# Tuning a minibinder against a Roadblock/LAMTOR2 domain

The target is a Roadblock/LAMTOR2 domain-containing protein from Pseudomonadota.

Target sequence: MGSRLDEVLDDIRGRHDFTAVLVVSDDGLVLGHSGDLAQAGQGAAAFIPDLIAMSERVGKYADFGEMAMASLVFERPTRMVVARKVEATTTKQQIFLVVDTAKTFPGLGGEVKRLGQEIIQVVTMATGGAKNDE

Starting minibinder sequence: MTEDEYDDRMFEIMELALRLLKRHPGEFVAAIHSQGGRIALTLFDRRKDRSATRFLDLRDEDRAAALARVERAFDELVAELRRS

Predicted structure:
């Protein structure tokens, strides 16, 4: 199941020339990946679960509700790491699509959302199988 | 506004943040957290391991007004981080 998700993520990364693509849960479990998120700042991969957790704490304290999207933006070198919530699970876990890119283009925001929708069935199978083994 | 339009605005805010970061080369990293039309903008001072955050409710703002508010919040954060 992880290898199927990895294959889909490889296709997404190649189609958009992203540096890395990752699917993670809110408790930090990496469900699938393509590319080397660690190389793009070594600490970047380690910070994704913390970024998600911080987003949820900020949303709770600021009465924003559940986080839909969080990002890190770097200028030197130019780089954006975007985590977007995937509406794919019937479980209590929240699942995020994470994109690491050195480039922007018009419509990137809408495209990241569509990519999240594109992977829903694969992510649902991966999390549904894990949930059912409880 | 629809959820898709708020998601697109989030990415416009990310692009704006990149342009604003370039006005302060090497000094900051930006984090942007969003839910609907509400955002939290955080700047991290790369040299001093410190951060500050502004909360913005952009739900009833047109695009130009929303981006202008983000730029003002960014500038306020820079000033705050430089003072301490």
């Amino acid at each position: 199941m992880g290898s199927r998700l990895d294959e889909v993520l490889d296709d997404i990364r190649g189609r958009h020339d992203f540096t890395a693509v990752l699917v993670v849960s809110d408790d930090g479990l990496v469900l699938g990946h393509s590319g080397d998120l660690a190389q793009a700042g070594q600490g970047a991969a380690a910070f994704i679960p913390d970024l998600i957790a911080m987003s949820e704490r900020v949303g709770k304290y600021a009465d924003f509700g559940e986080m839909a999207m969080a990002s890190l933006v770097f200028e030197r070198p130019t780089r954006m790491v975007v985590a977007r919530k995937v509406e794919a699970t019937t479980t209590k876990q929240q699942i995020f699509l994470v994109v690491d890119t050195a480039k922007t283009f018009p419509g990137l925001g809408g495209e990241v959302k569509r990519l999240g929708q594109e992977i829903i069935q694969v992510v649902t199978m991966a999390t549904g199988g894990a949930k059912n083994d409880e | 506004m629809t959820e898709d339009e708020y998601d697109d605005r989030m990415f416009e805010i990310m692009e704006l943040a990149l342009r604003l970061l370039k006005r302060h080369p090497g000094e900051f990293v930006a984090a942007i957290h969003s839910q609907g039309g509400r955002i939290a903008l955080t700047l991290f001072d790369r040299r001093k391991d410190r951060s500050a955050t502004r909360f913005l409710d952009l739900r009833d703002e047109d695009r130009a007004a929303a981006l202008a508010r983000v730029e003002r919040a960014f500038d306020e954060l820079v000033a705050e981080l430089r003072r301490s």

All structures and outcomes here are computed predictions, with no experimental measurements behind them.

## 1. What does F55->R do to a nonpolar contact?

F55, on the binder's third strand, rests against target V58, A62 and F64. With arginine there, predicted affinity is about the same, so the starting design remains the running best.

Of those contacts, R55 keeps only A62. Its long aliphatic stem may be an adequate stand-in for the ring.

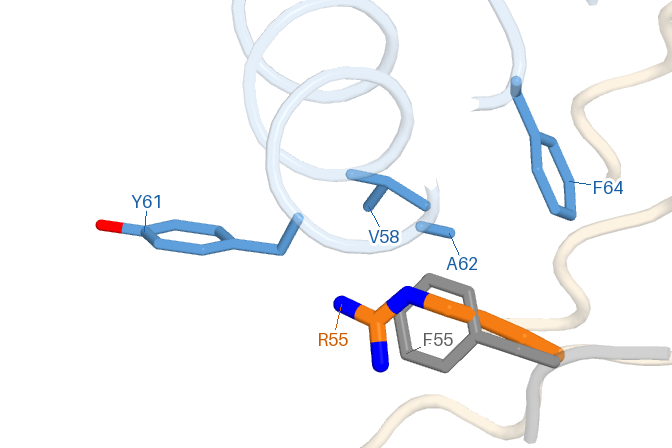
F55->R, with the old side chain in gray, the new one in orange, and target V58, Y61, A62 and F64 in blue. In every panel, a dashed line is a polar contact in that particular model; the text follows the consensus of the predictions, so the two can differ.

## 2. What happens when D4->N removes a charge?

D4, near the start of the binder's first helix, forms a salt bridge with target K113. The mutation leaves predicted affinity essentially unchanged and is not kept.

N4 only grazes K113, which suggests that this salt bridge contributes little.

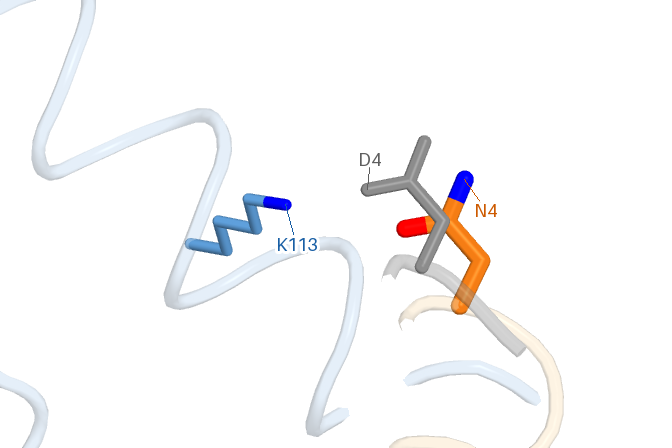
D4->N beside target K113.

## 3. How does the helix respond to M14->I and L18->A?

Binder M14 lies against target S71, V73, M80 and V82, while L18, a turn along the first helix, meets target V73, E75 and T78. Predicted affinity is higher, and this variant becomes the running best.

I14 retains S71, M80 and V82, but A18 only brushes V73 and T78. Elsewhere, binder E3 gains a salt bridge to target R84, though it also nears the like-charged E87. Binder D8 meets target G107, and binder E15 loses its packing against target T104. The shorter side chains may let the helix settle differently, but neither mutation can be credited alone.

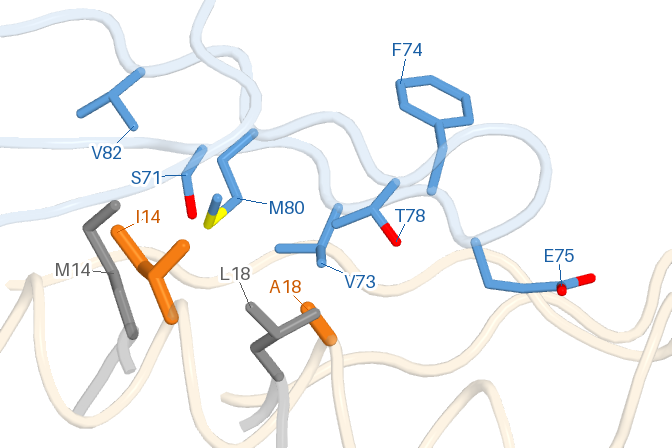
M14->I and L18->A among target S71, V73, E75, T78, M80 and V82.

## 4. What comes of trimming an aspartate with D7->A?

In the running best, D7 on the first helix touches target M69 and G109 and forms a salt bridge with R84. Alanine gives lower predicted affinity, so D7 stays.

A7 reaches only G109. The lost charge pairing, the lost M69 contact or both probably account for the drop.

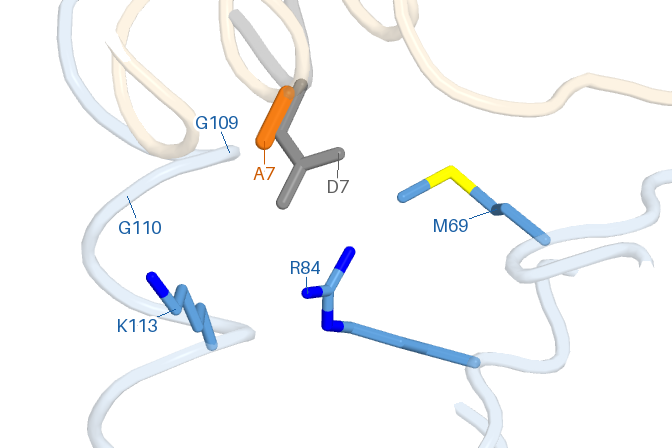
D7->A near target M69, R84 and G109.

## 5. What if E15->M and L21->D move a charge along the helix?

Binder E15 hydrogen-bonds to target T104, and binder L21 sits against target V73, F74 and E75. Predicted affinity is far lower, and both mutations are dropped.

The variant cannot be placed reliably on the target, so its contacts are unknown. An aspartate facing nonpolar residues and the acidic E75 is a plausible problem, although losing the T104 bond could also matter.

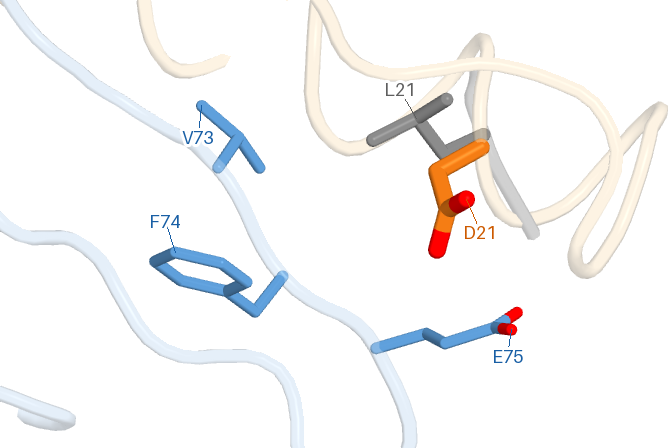
L21->D with target V73, F74 and E75.

## 6. How does an amide compare with an acid in D8->N?

D8, on the binder's first helix, touches target G107 and hydrogen-bonds to the backbone of G109 and G110. The variant has higher predicted affinity and takes over as the running best.

N8 preserves those contacts and also packs against G109. A neutral amide may suit this close approach to the target's glycines because it sheds water more easily than a carboxylate.

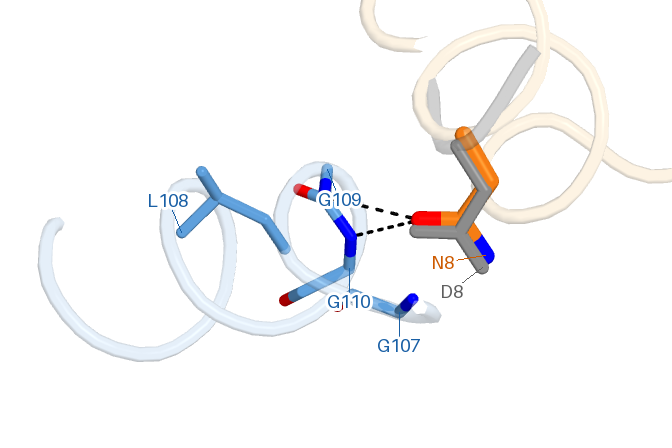
D8->N alongside target G107, L108, G109 and G110.

## 7. What do A31->S and I39->R do in the binder's sheet?

A31, on the first strand, makes only slight contact with target S71 and L72, as does I39, on the second, with target F64. Together the mutations make predicted affinity much lower, and neither is kept.

No dependable binding arrangement emerges, and the faint original contacts do not explain the loss. Polar replacements may disturb the binder's own packing.

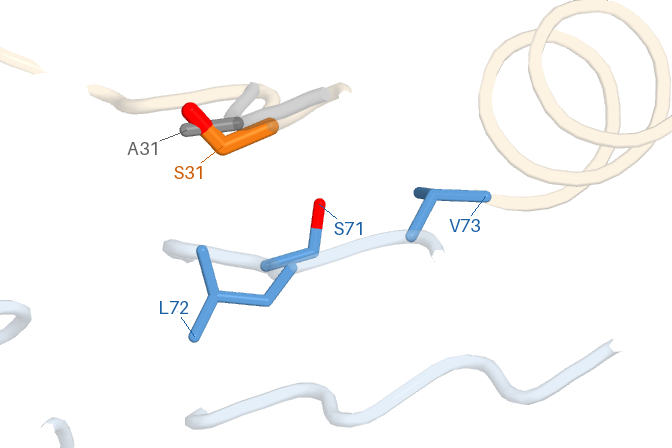
A31->S near target S71, L72 and V73, with the variant overlaid on the earlier design's pose.

## 8. What is the effect of R38->A with L56->H?

R38, on the binder's second strand, hydrogen-bonds to the backbone of target D63 and leans on F64. L56, on its third strand, just skims target F64. Predicted affinity comes out far lower, leaving the running best unchanged.

A38 still meets F64 but loses the hydrogen bond, and H56 has no consistent partner. Binder H33 and Q35 gain bonds to the target backbone, while binder E3 and D7 lose target R84 and M69, respectively. Such scattered changes suggest a shift in how the binder sits.

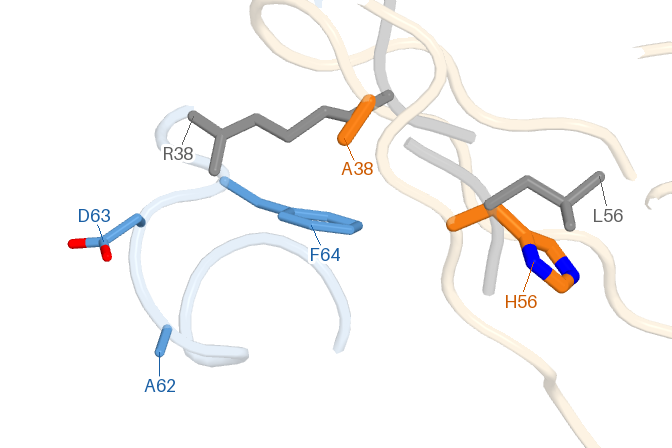
R38->A and L56->H with target A62, D63 and F64.

## 9. What does L56->A do on its own?

This variant shortens the binder leucine that skims target F64. Its predicted affinity is lower, so leucine is retained.

A56 makes no lasting target contact, and binder Q35 loses its hydrogen bond to the backbone of target A68. Since L56 hardly reaches the target, its bulk may instead support the sheet that presents other residues.

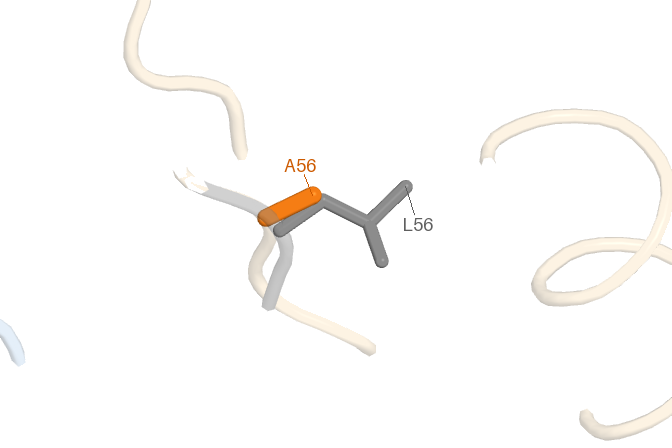
L56->A, with no target residue close enough to draw.

## 10. How do M10->Q and H33->F change the fit?

M10, on the binder's first helix, scarcely reaches target M69. H33, on its first strand, contacts target L51, M54, S55 and A70 and hydrogen-bonds to S55. The pair yields higher predicted affinity, and both mutations join the running best.

Q10 now rests against M69. F33 gives up the hydrogen bond but keeps histidine's neighbors and adds target V58. Binder E3 and T42 lose their packing against target K113 and M54, respectively. A nonpolar ring plausibly suits the largely hydrophobic patch, though its effect cannot be separated from that of Q10.

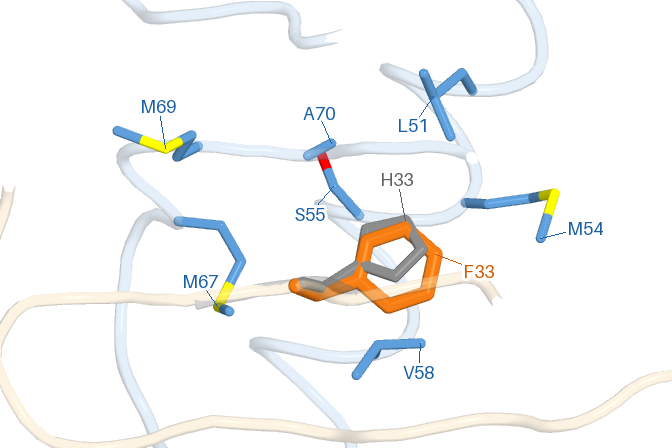
H33->F among target L51, M54, S55, V58 and A70.

## 11. What follows from A30->Y and F55->V?

Binder A30 pairs backbone to backbone with target V73, joining the first strand to the target's sheet. Binder F55 now touches target Y61, A62 and F64. The result is far lower predicted affinity, and the variant is set aside.

Its placement is too uncertain to read contacts from. Tyrosine could crowd the strand pairing, and valine may lack the reach that phenylalanine and arginine share.

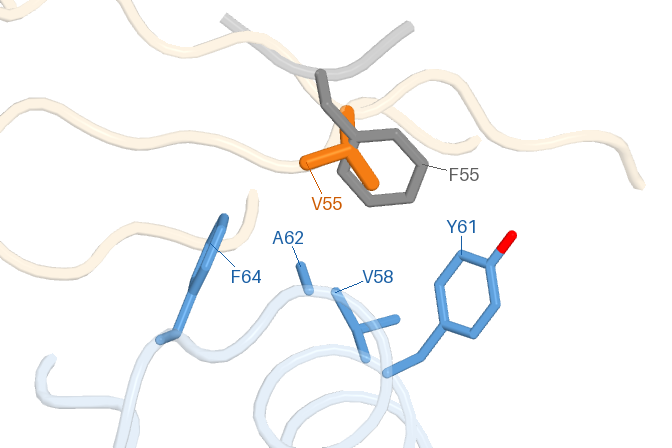
F55->V beside target V58, Y61, A62 and F64.

## 12. How do the charge changes K22->E and L56->K fare?

K22, late in the binder's first helix, hydrogen-bonds to target T78, while binder L56 grazes target F64. Predicted affinity is much lower, so neither mutation carries forward.

E22 only brushes target E75 and T78, and K56 finds no stable contact. Binder D4 loses its salt bridge to target K113, and binder D7 loses target M69. Given the L56->A result, replacing the leucine is a likely contributor.

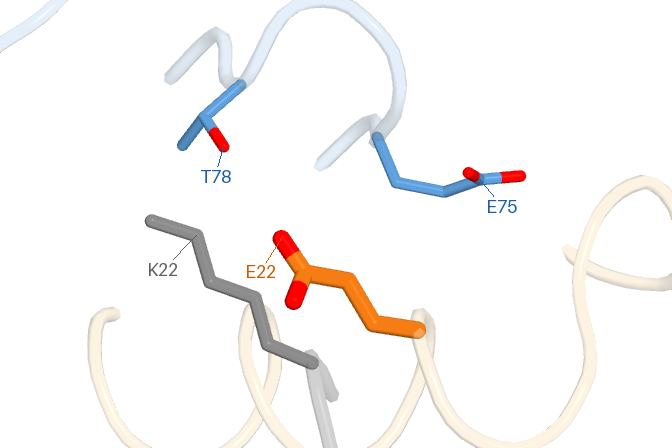
K22->E near target E75 and T78.

## 13. What happens with D4->W and L56->S?

Binder D4 touches target G110 and pairs with K113, and binder L56 lies at the fringe of target F64. Against the running best, predicted affinity is far lower, and the pair is discarded.

Neither new side chain holds a steady target contact. Binder F55 gains target V58, but binder D7 loses its packing against target M69 and G109, as does binder N8 against G107. Because D4->N is tolerated, tryptophan's bulk or the missing leucine seems a likelier cause than the lost charge.

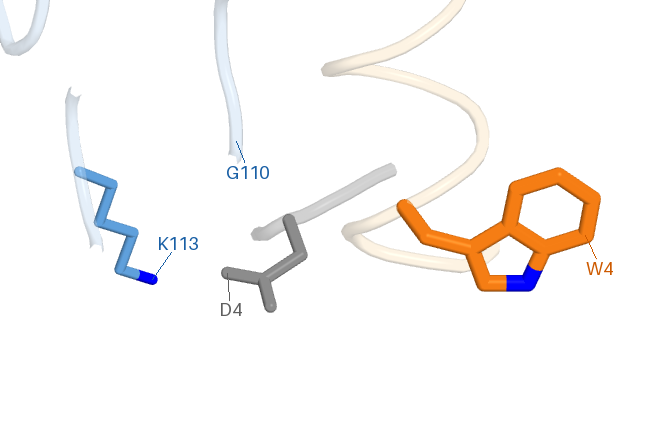
D4->W with target G110 and K113.

## 14. What does F11->M do to the helix's packing?

Binder F11 nestles among target M69, V82, L108, G109 and V112. This single mutation makes predicted affinity far lower, so phenylalanine stays.

M11 keeps M69, L108 and G109 but misses V82 and V112. Binder I14 also loses V82, binder I32 loses a hydrogen bond to target S71, and binder Q35 trades target M67 for F64. The broad, rigid ring probably fills this hollow in a way that a slender, flexible chain cannot.

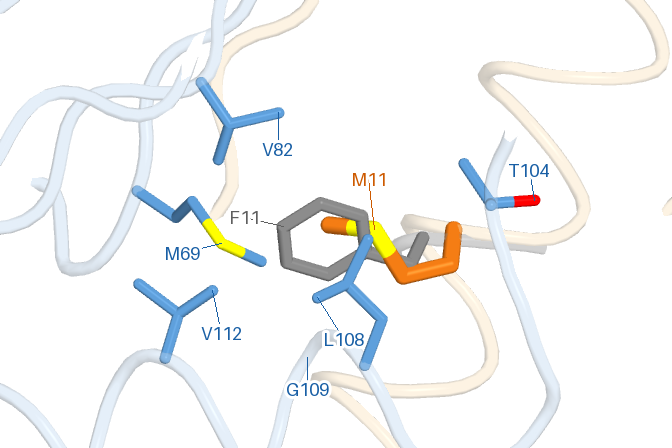
F11->M among target M69, V82, L108, G109 and V112.

## 15. How does the loop take P25->K?

P25, between the binder's first helix and first strand, lightly touches target E75 and R76. Predicted affinity is lower with lysine, and the running best stands.

K25 makes a backbone hydrogen bond to R76 and binder K22 gains contact with E75, but binder G26 loses its bond to E75. Proline's rigidity may help hold the loop in a useful shape.

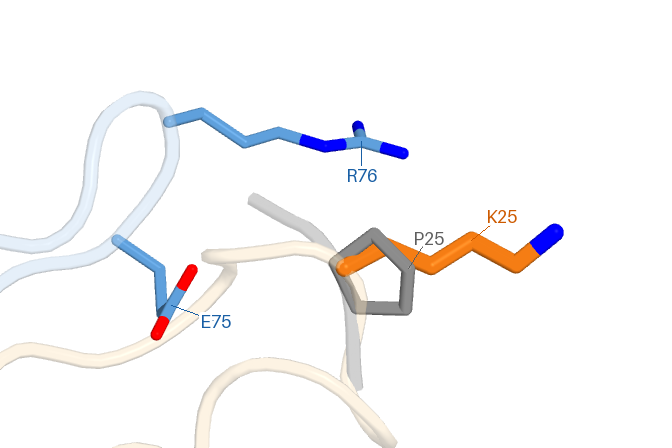
P25->K next to target E75 and R76.

## 16. What does K22->E do by itself?

Binder K22, which hydrogen-bonds to target T78, now has its charge reversed with L56 left intact. Predicted affinity hardly moves, and the running best keeps lysine.

E22 also bonds to T78, whose hydroxyl can either donate or accept a hydrogen bond. This points to L56->K as the main liability in variant 12.

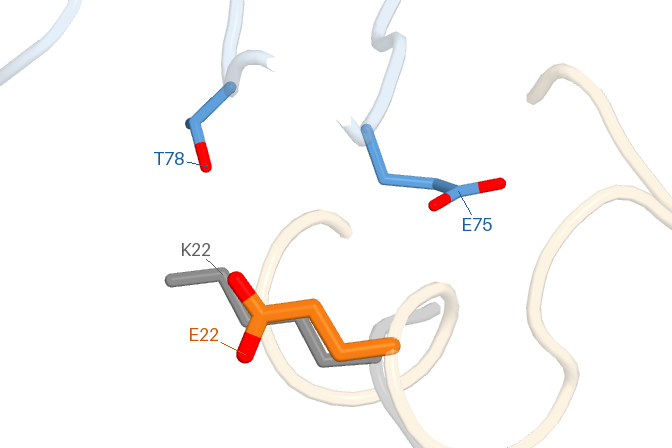
K22->E alone, beside target E75 and T78.

## 17. What results from I14->L together with V29->E?

I14, on the binder's first helix, contacts target S71, M80 and V82, and V29, on its first strand, rests against target F74. The variant's predicted affinity is far lower, and it is not adopted.

L14 loses V82, while E29 still meets F74. Binder E3 gains packing against target K113, but binder F11 loses target V112, binder L21 loses F74, and binder I32 loses a hydrogen bond to S71. Leucine's different shape, a charge pressed against an aromatic ring, or both may loosen the fit.

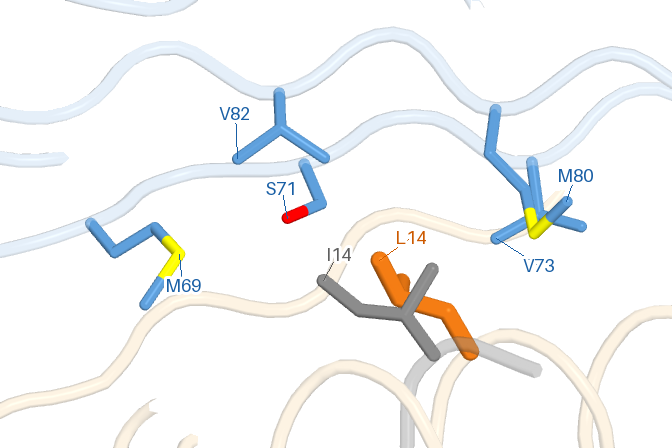
I14->L among target M69, S71, V73, M80 and V82.

## What this target wants from a binder

The best design overall is variant 10, which carries D8->N, M10->Q, M14->I, L18->A and H33->F. Its predicted affinity is far higher than the starting design's, and its interface is modelled with confidence.

Final sequence: MTEDEYDNRQFEIIELAARLLKRHPGEFVAAIFSQGGRIALTLFDRRKDRSATRFLDLRDEDRAAALARVERAFDELVAELRRS

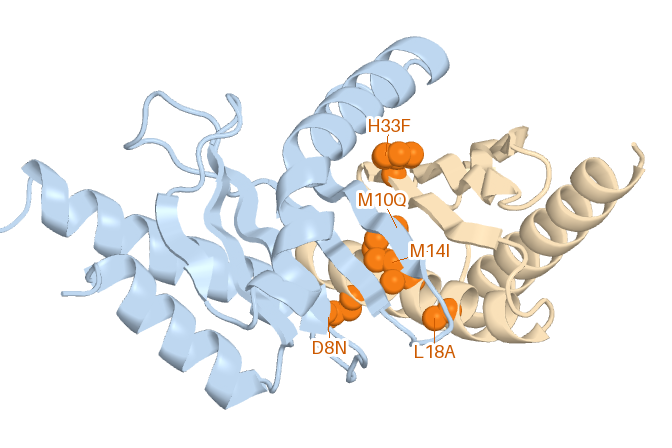
The final complex, with the target in pale blue, the binder in pale orange, and side chains that differ from the start as orange spheres.

The predictions favor a binder that extends the target's sheet and lays a helix beside it. The backbones of binder A30, I32 and S34 pair with the target strand running from A68 to V73. On the helix, an aromatic ring is favored at position 11, against target M69, V82, L108 and V112. Isoleucine at 14, against target M80 and V82, and phenylalanine at 33, against target L51, M54 and V58, also appear well suited, although they arrive together with A18 and Q10, respectively.

Among polar residues, the predictions favor aspartate at binder position 7, facing target R84, and a neutral amide at 8, facing the backbone of target G109 and G110. There is some freedom elsewhere: asparagine at 4, glutamate at 22 and arginine at 55 each leave predicted affinity about the same.

The predictions argue against replacing binder F11, D7, P25 or L56. The last two hardly touch the target, yet every variant that changes them has lower predicted affinity, perhaps because they shape the binder itself. With evidence only from paired mutations, they also caution against charges at the nonpolar binder positions 21, 29 and 39, and against bulk at 30, where the strands meet.